Biochemist: A phenylalanine on a helix of the Holliday junction endonuclease RuvC meets side chains from every helix of this 71-residue minibinder. Here are the sequences.

The target, RuvC: MRILALDISASPGFAVLDVKALKGGQKKIVLVHVDSVKTDSATPDSQRYAYIEAKTVQTIHEYGPFDVVCREHFTKGRSKRATQLVFGAWAAVDSALGRYGYAIDASNEFTPSAVKKAATGKGTADKDEVEAGVRERLKLPDDFTFKTDDESDAVAIAIAYLQSKGMIG

The starting binder: GMSRLMQLFMKFEAAQEEIVELGTEEDEDRLEAIILKFMEDYSKGGGIKAMERALREVRELLEEVKEEAAQ

Here is the predicted structure of the unmutated complex.
């Protein structure tokens, strides 16, 4: 089973995980890929959304097909401008997913507190706590690094999905 | 081809840009409320119809902003 998890922010994060069946009915969770879209405040909005759409298409082509696509529930940004950017990112990602026959229903959207609780055991957590929880839950090597918070946040969303299905303790 | 969702979003974004340029802080608060309402409707399965409603609302807001700016 292969999962795509999306942290749809102004700099969206992407995580691809495999769930592999082992002998004796145990399951192994493998982190296949993480990435994020890097843009800055000088990037025109139309170009930002085009990069996000293209990155989503590239991820589908390179790592698909996916059995599950999941994301965090939308919340307003810290500013009106941030809210506008997150809205555009959502439109770009959803457009790419739809072209390849993917849709995310409400059962595959998780609240920010649910995501934090899945990663750390508590519904409030800072970015460092979420990253540490993700590393512990997936038993990531000490030399593995996330380039951005958006990457580790995307993995935390996948963990919320896996926990909701009883595939991870 | 550009998807129907993205076509509608691009029209929304064009109206949003004019509201941000011409409008007051109160107009931008109303713009944010339209976005938040759309995202809630969309997450509940509103689909393309949710975006069509949002586009109508933002265009109505833009017309009000233009009238205010013309005075």
């Amino acid at each position: 089973m292969r999962i795509l998890a999306l942290d749809i922010s102004a700099s969206p994060g992407f995580a691809v995980l495999d769930v592999k069946a082992l002998k004796g009915g145990q399951k192994k969770i493998v982190l296949v890929h993480v990435d994020s879209v890097k843009t800055d405040s000088a990037t025109p909005d139309s170009q930002r959304y085009a990069y996000i759409e293209a990155k989503t298409v590239q991820t589908i082509h390179e790592y698909g097909p996916f059995d599950v696509v999941c994301r965090e529930h939308f919340t307003k940004g810290r500013s009106k401008r941030a809210t506008q950017l997150v809205f555009g990112a959502w439109a770009a990602v959803d457009s790419a997913l739809g072209r390849y026959g993917y849709a995310i229903d409400a059962s595959n959207e998780f609240t920010p507190s649910a995501v934090k609780k899945a990663a750390t055991g508590k519904g409030t957590a800072d970015k460092d706590e979420v990253e540490a929880g993700v590393r512990e839950r997936l038993k990531l090597p000490d030399d593995f690094t996330f380039k951005t918070d958006d990457e580790s946040d995307a993995v935390a969303i996948a963990i919320a999905y896996l926990q909701s299905k009883g595939m991870i303790g | 081809g550009m998807s129907r969702l993205m076509q509608l979003f691009m029209k929304f974004e064009a109206a949003q840009e004019e509201i941000v340029e011409l409008g007051t802080e109160e107009d931008e608060d109303r713009l944010e409320a339209i976005i938040l309402k759309f995202m809630e409707d969309y997450s509940k399965g509103g689909g393309i119809k949710a975006m069509e409603r949002a586009l109508r609302e933002v265009r109505e807001l833009l017309e009000e902003v233009k009238e205010e700016a013309a005075q």

How do they fit together?

Structural biologist: The structures and the effects of edits are all computed predictions about the interface, not measurements. That phenylalanine is the target's F87, surrounded by the binder's F9, F12, I35, F38, M39 and M51. Nearby, the binder's E25 and D29 form salt bridges with target K80. Each round edits the best binder so far, the template.

Biochemist: Is the F38H variant a poorer binder than the starting design?

Structural biologist: No, it is predicted to be better, and it becomes the template. F38, in helix 2, rests against target F87, whereas histidine has no stable target partner. Meanwhile, binder L5 gains contact with target S95, and binder M6 with target A92. The smaller ring may let helix 1 settle closer.

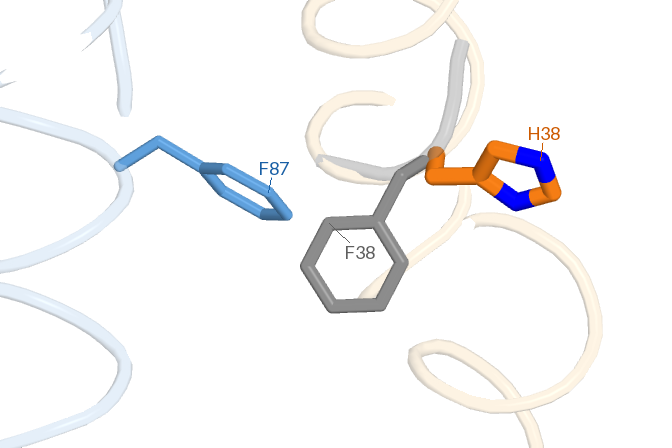
F38H beside target F87, with the old side chain gray, the new one orange and the target blue. Only one of the repeated predictions is pictured each time, with dashes for its possible hydrogen bonds; only those that persist from model to model count as bonds in the text.

Biochemist: Is E28Q predicted to strengthen or weaken binding?

Structural biologist: Neither; predicted binding stays about the same, so the template keeps E28. This helix 2 glutamate only grazes target K80, while glutamine lies against it. Closer packing may offset the lost charge attraction.

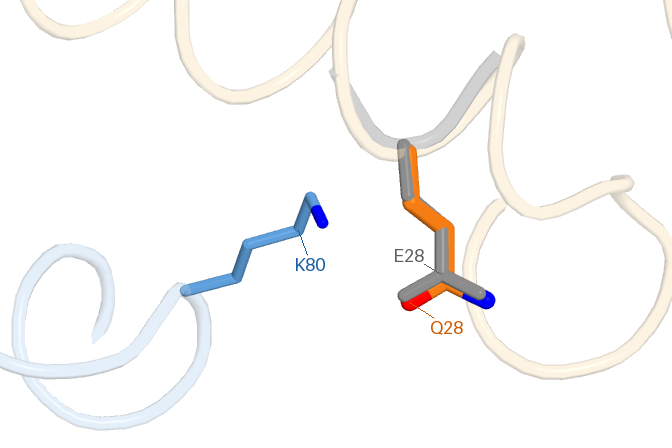
E28Q with target K80.

Biochemist: Is the interaction likely to be reinforced by I35L?

Structural biologist: No, likely badly undermined. I35, in helix 2, nestles against target Q84 and F87, and the leucine variant cannot be placed reliably. The two side chains are equal in size and similarly hydrophobic, so the position of the branch probably matters.

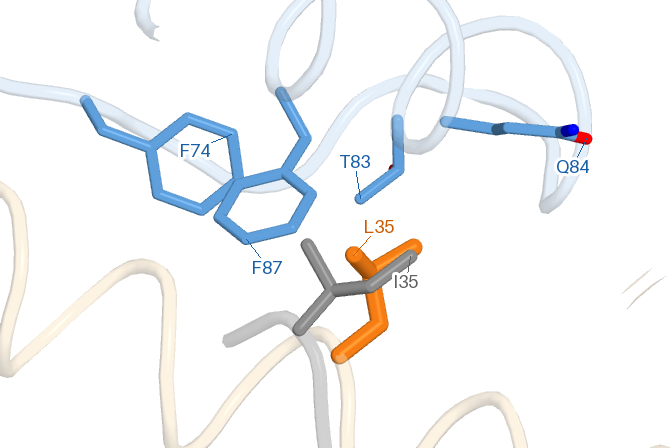
I35L among target F74, T83, Q84 and F87.

Biochemist: Suppose someone swaps in L31F. Would that be an upgrade?

Structural biologist: No, a steep predicted downgrade. L31, in helix 2, just brushes target Q84, and with phenylalanine no convincing complex emerges. So faint a contact doesn't explain so large a loss.

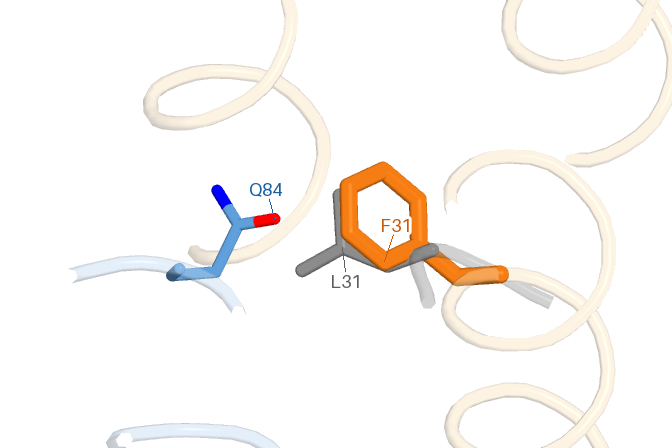
L31F beside target Q84.

Biochemist: What is your best estimate for E32Y with L36W: do they strengthen, weaken or preserve binding?

Structural biologist: They weaken it greatly, by this prediction. In helix 2, E32 lies against target K80 and T83 and hydrogen-bonds to T83, while L36 meets target F74 and K76. The variant's placement is uncertain. Large rings may not fit here, but I can't separate their effects.

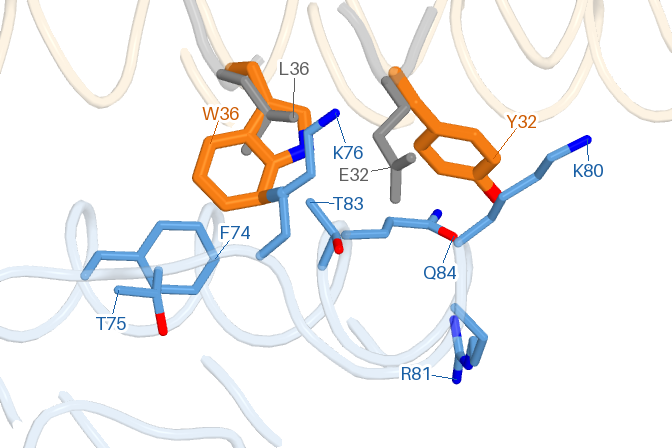
E32Y and L36W with target residues including F74, K76, K80 and T83.

Biochemist: Can you tell me whether Q16Y with E28Y damages the interface?

Structural biologist: Yes, predicted binding suffers badly. Y16, in helix 1, keeps glutamine's contact with target Q84, and Y28 sits more fully against target K80. Binder E13 gains a hydrogen bond to Q84, but binder I35 loses its contact there. The rearrangement around Q84 may cost more than it returns.

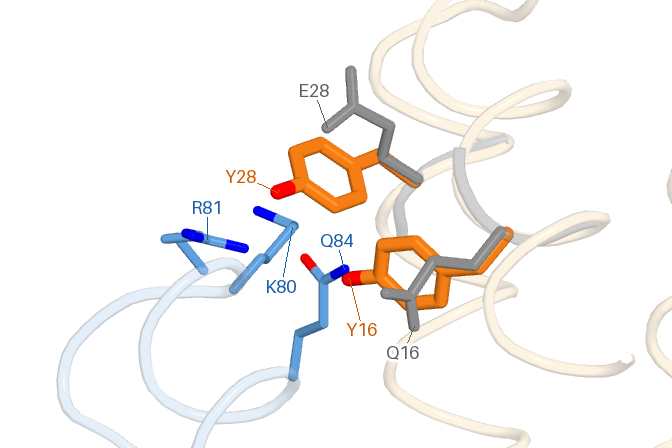
Q16Y and E28Y with target K80, R81 and Q84.

Biochemist: Is the variant with L36Q and S43V a poorer binder than the template?

Structural biologist: Yes, it is predicted to be much poorer, with no dependable docking arrangement. Glutamine puts a polar amide where leucine meets target F74 and K76. Valine removes the hydroxyl of S43, which sits in helix 2 at the fringe of target A106 and E109. Either could be responsible.

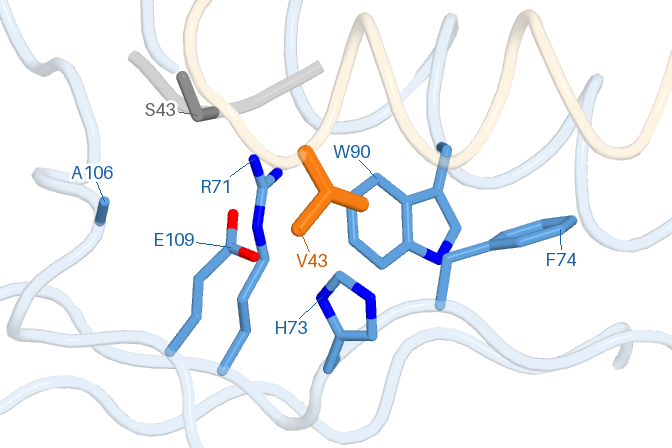
S43V laid onto the earlier design's pose, near target residues including W90, A106 and E109.

Biochemist: Is E32D expected to strengthen or weaken binding?

Structural biologist: It is expected to weaken it sharply. Aspartate keeps the charge but is one carbon shorter. It hardly reaches target T83, losing both the hydrogen bond and the packing against target K80. Charge without reach is apparently not enough.

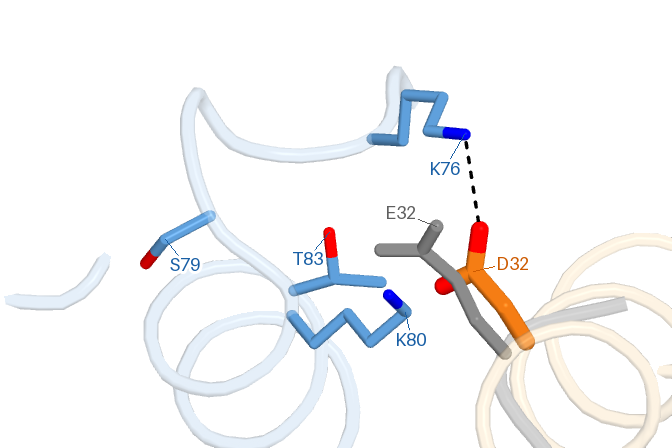
E32D with target K76, S79, K80 and T83.

Biochemist: Is L36F likely to reinforce the interaction?

Structural biologist: No, the prediction has it severely undermined. Phenylalanine meets target F74 and K76 just as leucine does, so the contacts don't explain the drop. Placing one aromatic ring beside another does not guarantee a better fit.

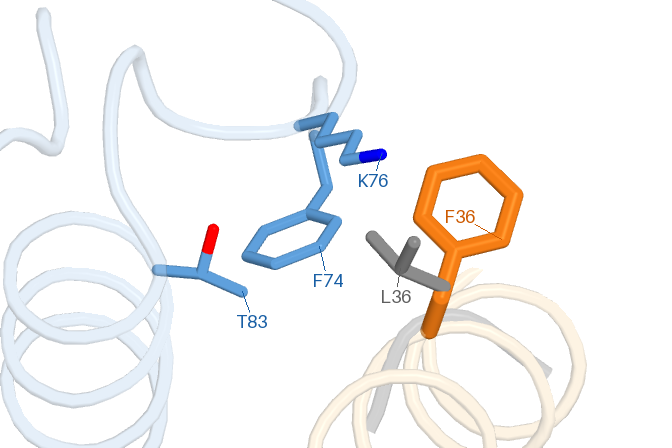
L36F with target F74, K76 and T83.

Biochemist: Would swapping in M6G be an upgrade?

Structural biologist: No, a major predicted downgrade. M6, in helix 1, covers target A91, A92 and S95, and without it the binder's position is unresolved. Such small target residues leave room for a long side chain. Glycine presumably leaves that space empty and may also loosen the helix.

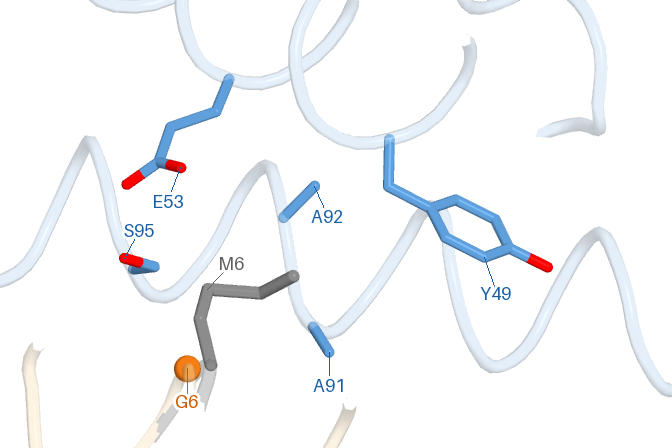
M6G laid onto the earlier design's pose, near target residues including A91, A92 and S95.

Biochemist: By your estimate, does F12R with L31K strengthen, weaken or preserve binding?

Structural biologist: It weakens modelled binding greatly, and no clear bound arrangement appears. F12, in helix 1, leans on target F87, and L31 skims target Q84. Both edits put positive charge in place of a hydrophobic side chain, which could disturb the interface or the binder's own fold.

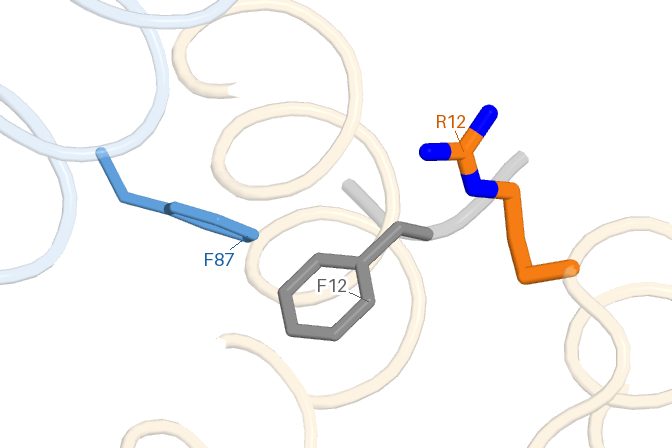
F12R laid onto the earlier design's pose, beside target F87.

Biochemist: Does M10S with Q16V damage the interface?

Structural biologist: Yes, binding is expected to suffer heavily. In helix 1, M10 touches target S46 and Q16 touches target Q84. The variant has no trustworthy placement. Both replacements are shorter and less favorable in helices, so lost reach or a less stable helix could contribute.

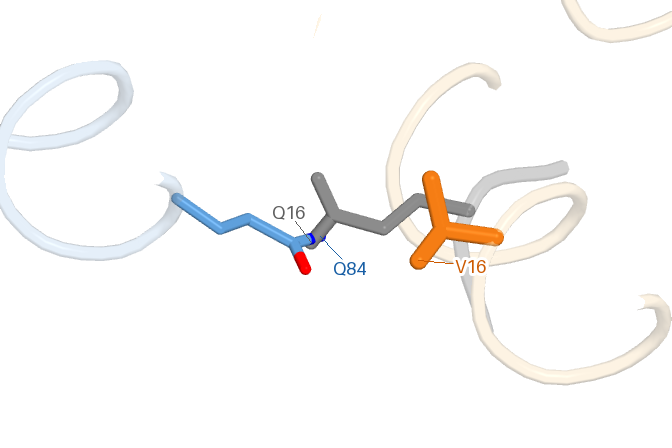
Q16V beside target Q84.

Biochemist: Does F9Y with E25K make a poorer binder?

Structural biologist: Yes, far poorer in the prediction. Y9, in helix 1, retains phenylalanine's contacts with target Y49, F87, G88 and A91 and adds a hydrogen bond to Y49. But K25, in helix 2, gives up the salt bridge to target K80, and binder E32 loses its packing against target T83. Charge reversal is a plausible cause, though tyrosine may share the blame.

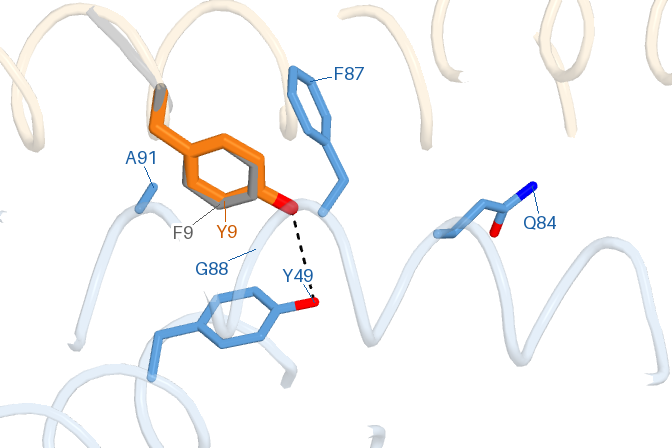
F9Y among target Y49, Q84, F87, G88 and A91.

Biochemist: Which way is E32K predicted to move binding?

Structural biologist: It is predicted to weaken it greatly, leaving the complex ill-defined. Glutamate accepts a hydrogen bond from target T83 and complements target K80. Lysine's side chain cannot accept that bond and would probably repel K80.

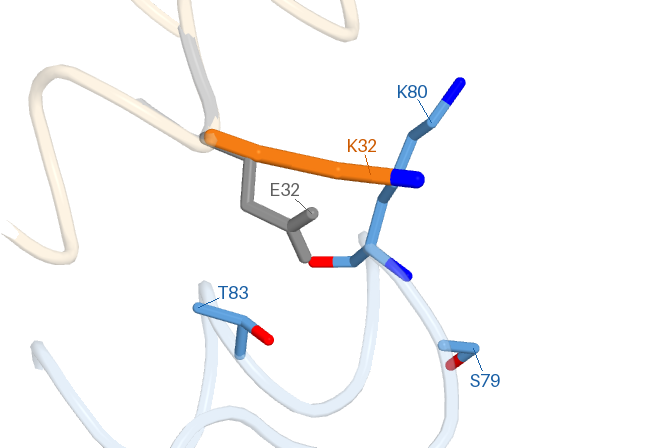
E32K laid onto the earlier design's pose, with target S79, K80 and T83.

Biochemist: Is the interaction likely to be reinforced by Q16A?

Structural biologist: No, it is predicted to be strongly undermined. Alanine scarcely reaches target Q84, where glutamine rests. Elsewhere, binder M6 meets target Y49, and binder E13 packs against target D45 and hydrogen-bonds to Y49. These gains apparently don't compensate, and the E13 contact with D45 pairs like charges.

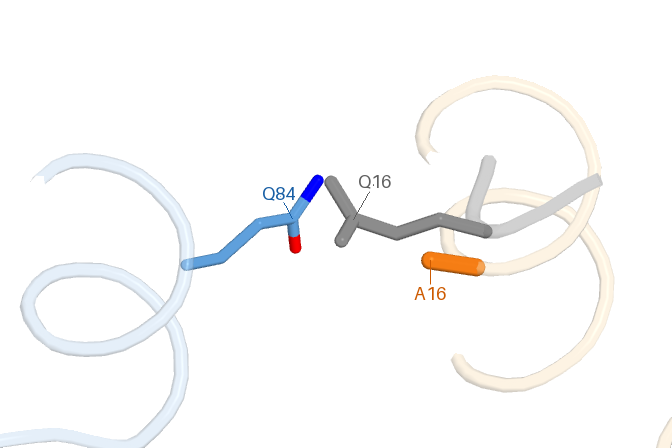
Q16A beside target Q84.

Biochemist: Suppose someone swaps in S3N and G47P. Is that an upgrade?

Structural biologist: Yes, a predicted upgrade, and both join F38H in the template. In helix 1, N3 loses serine's hydrogen bond to target S95 and only grazes it. In helix 3, P47 brushes target D94, where glycine has no lasting target contact. Binder I35 also gains contact with target F74. Proline may stiffen the backbone and adjust the fit, but neither edit can be credited alone.

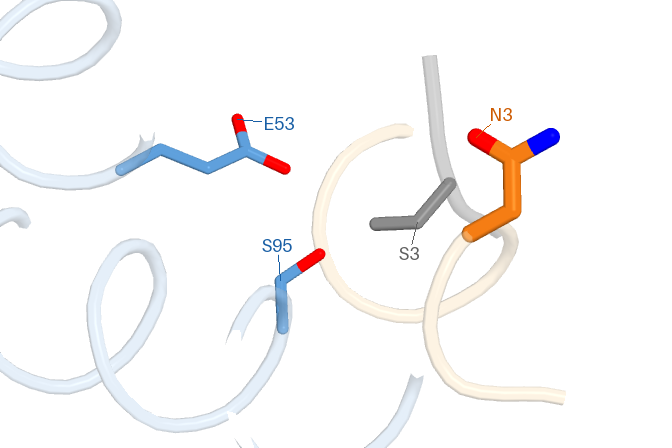
S3N with target E53 and S95.

Biochemist: What is your estimate for F9W with L31N on that template?

Structural biologist: Much weaker binding, by this prediction, with no reliable fit to the target. Tryptophan may be too large for the space F9 fills among target Y49, F87, G88 and A91. Asparagine makes position 31, near target Q84, polar, which could also account for it.

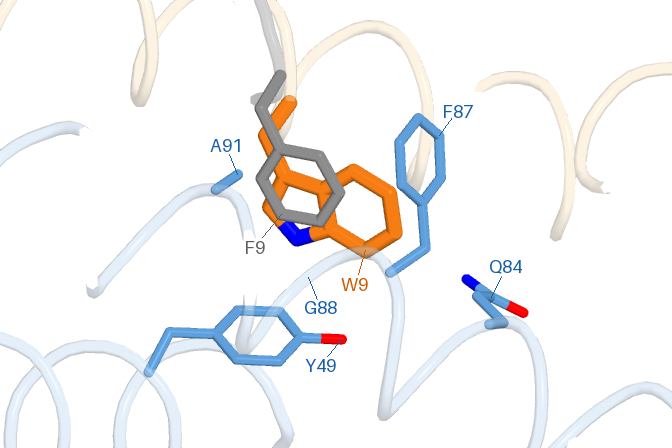
F9W among target Y49, Q84, F87, G88 and A91.

Biochemist: Can you tell me whether Q16L with E32F damages the interface?

Structural biologist: Yes, predicted binding suffers severely, and the binder's placement is unclear. Leucine removes the amide beside target Q84, and phenylalanine removes the carboxylate beside target K80 and T83. That fits the separate losses with Q16A, E32D and E32K, though each edit's share here is unknown.

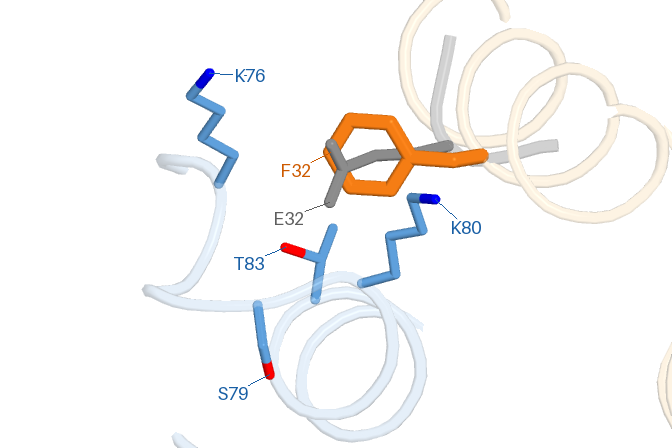
E32F with target K76, S79, K80 and T83.

Biochemist: Which design comes out best overall?

Structural biologist: The one carrying S3N, F38H and G47P. It is predicted to bind far better than the start, and its interface is modelled with confidence.

Its sequence: GMNRLMQLFMKFEAAQEEIVELGTEEDEDRLEAIILKHMEDYSKGGPIKAMERALREVRELLEEVKEEAAQ

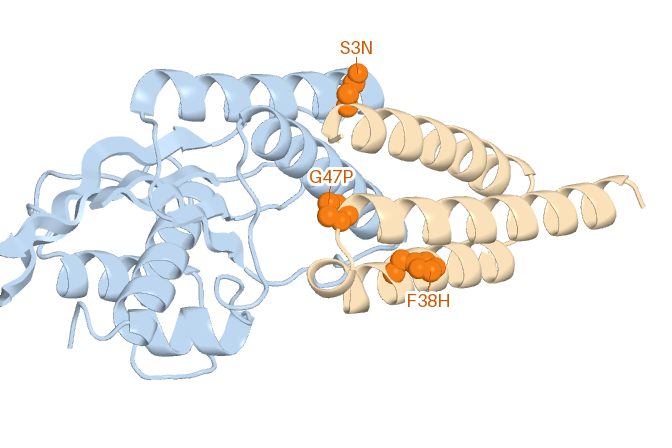
The whole final complex, with the target pale blue, the binder pale orange and the side chains that differ from the start as orange spheres.

Biochemist: So what does this target want from a binder?

Structural biologist: The predictions favor a closely fitted hydrophobic face. The binder's F9, F12, I35, M39 and M51 enclose target F87, and its I35, L36 and M39 cover target F74. A long side chain like the binder's M6 spans target A91, A92 and S95. Shape appears to matter, with isoleucine favored over leucine at binder position 35, and leucine over phenylalanine at 31 and 36.

Around that face, they favor polar side chains with enough reach: glutamate at 32 for target T83 and K80, glutamine at 16 for target Q84, and acids at 25 and 29 for K80. In the final model, binder Y42 and S43 also hydrogen-bond to target D94 and E109, respectively, though neither is tested alone.

They argue against shortening binder residues 6, 16 or 32, putting positive charge near target K80, or adding bulky rings where the fit is already close. The predicted gains come from histidine in place of phenylalanine at 38, and from asparagine at 3 together with proline at 47, all of which make little direct contact with the target.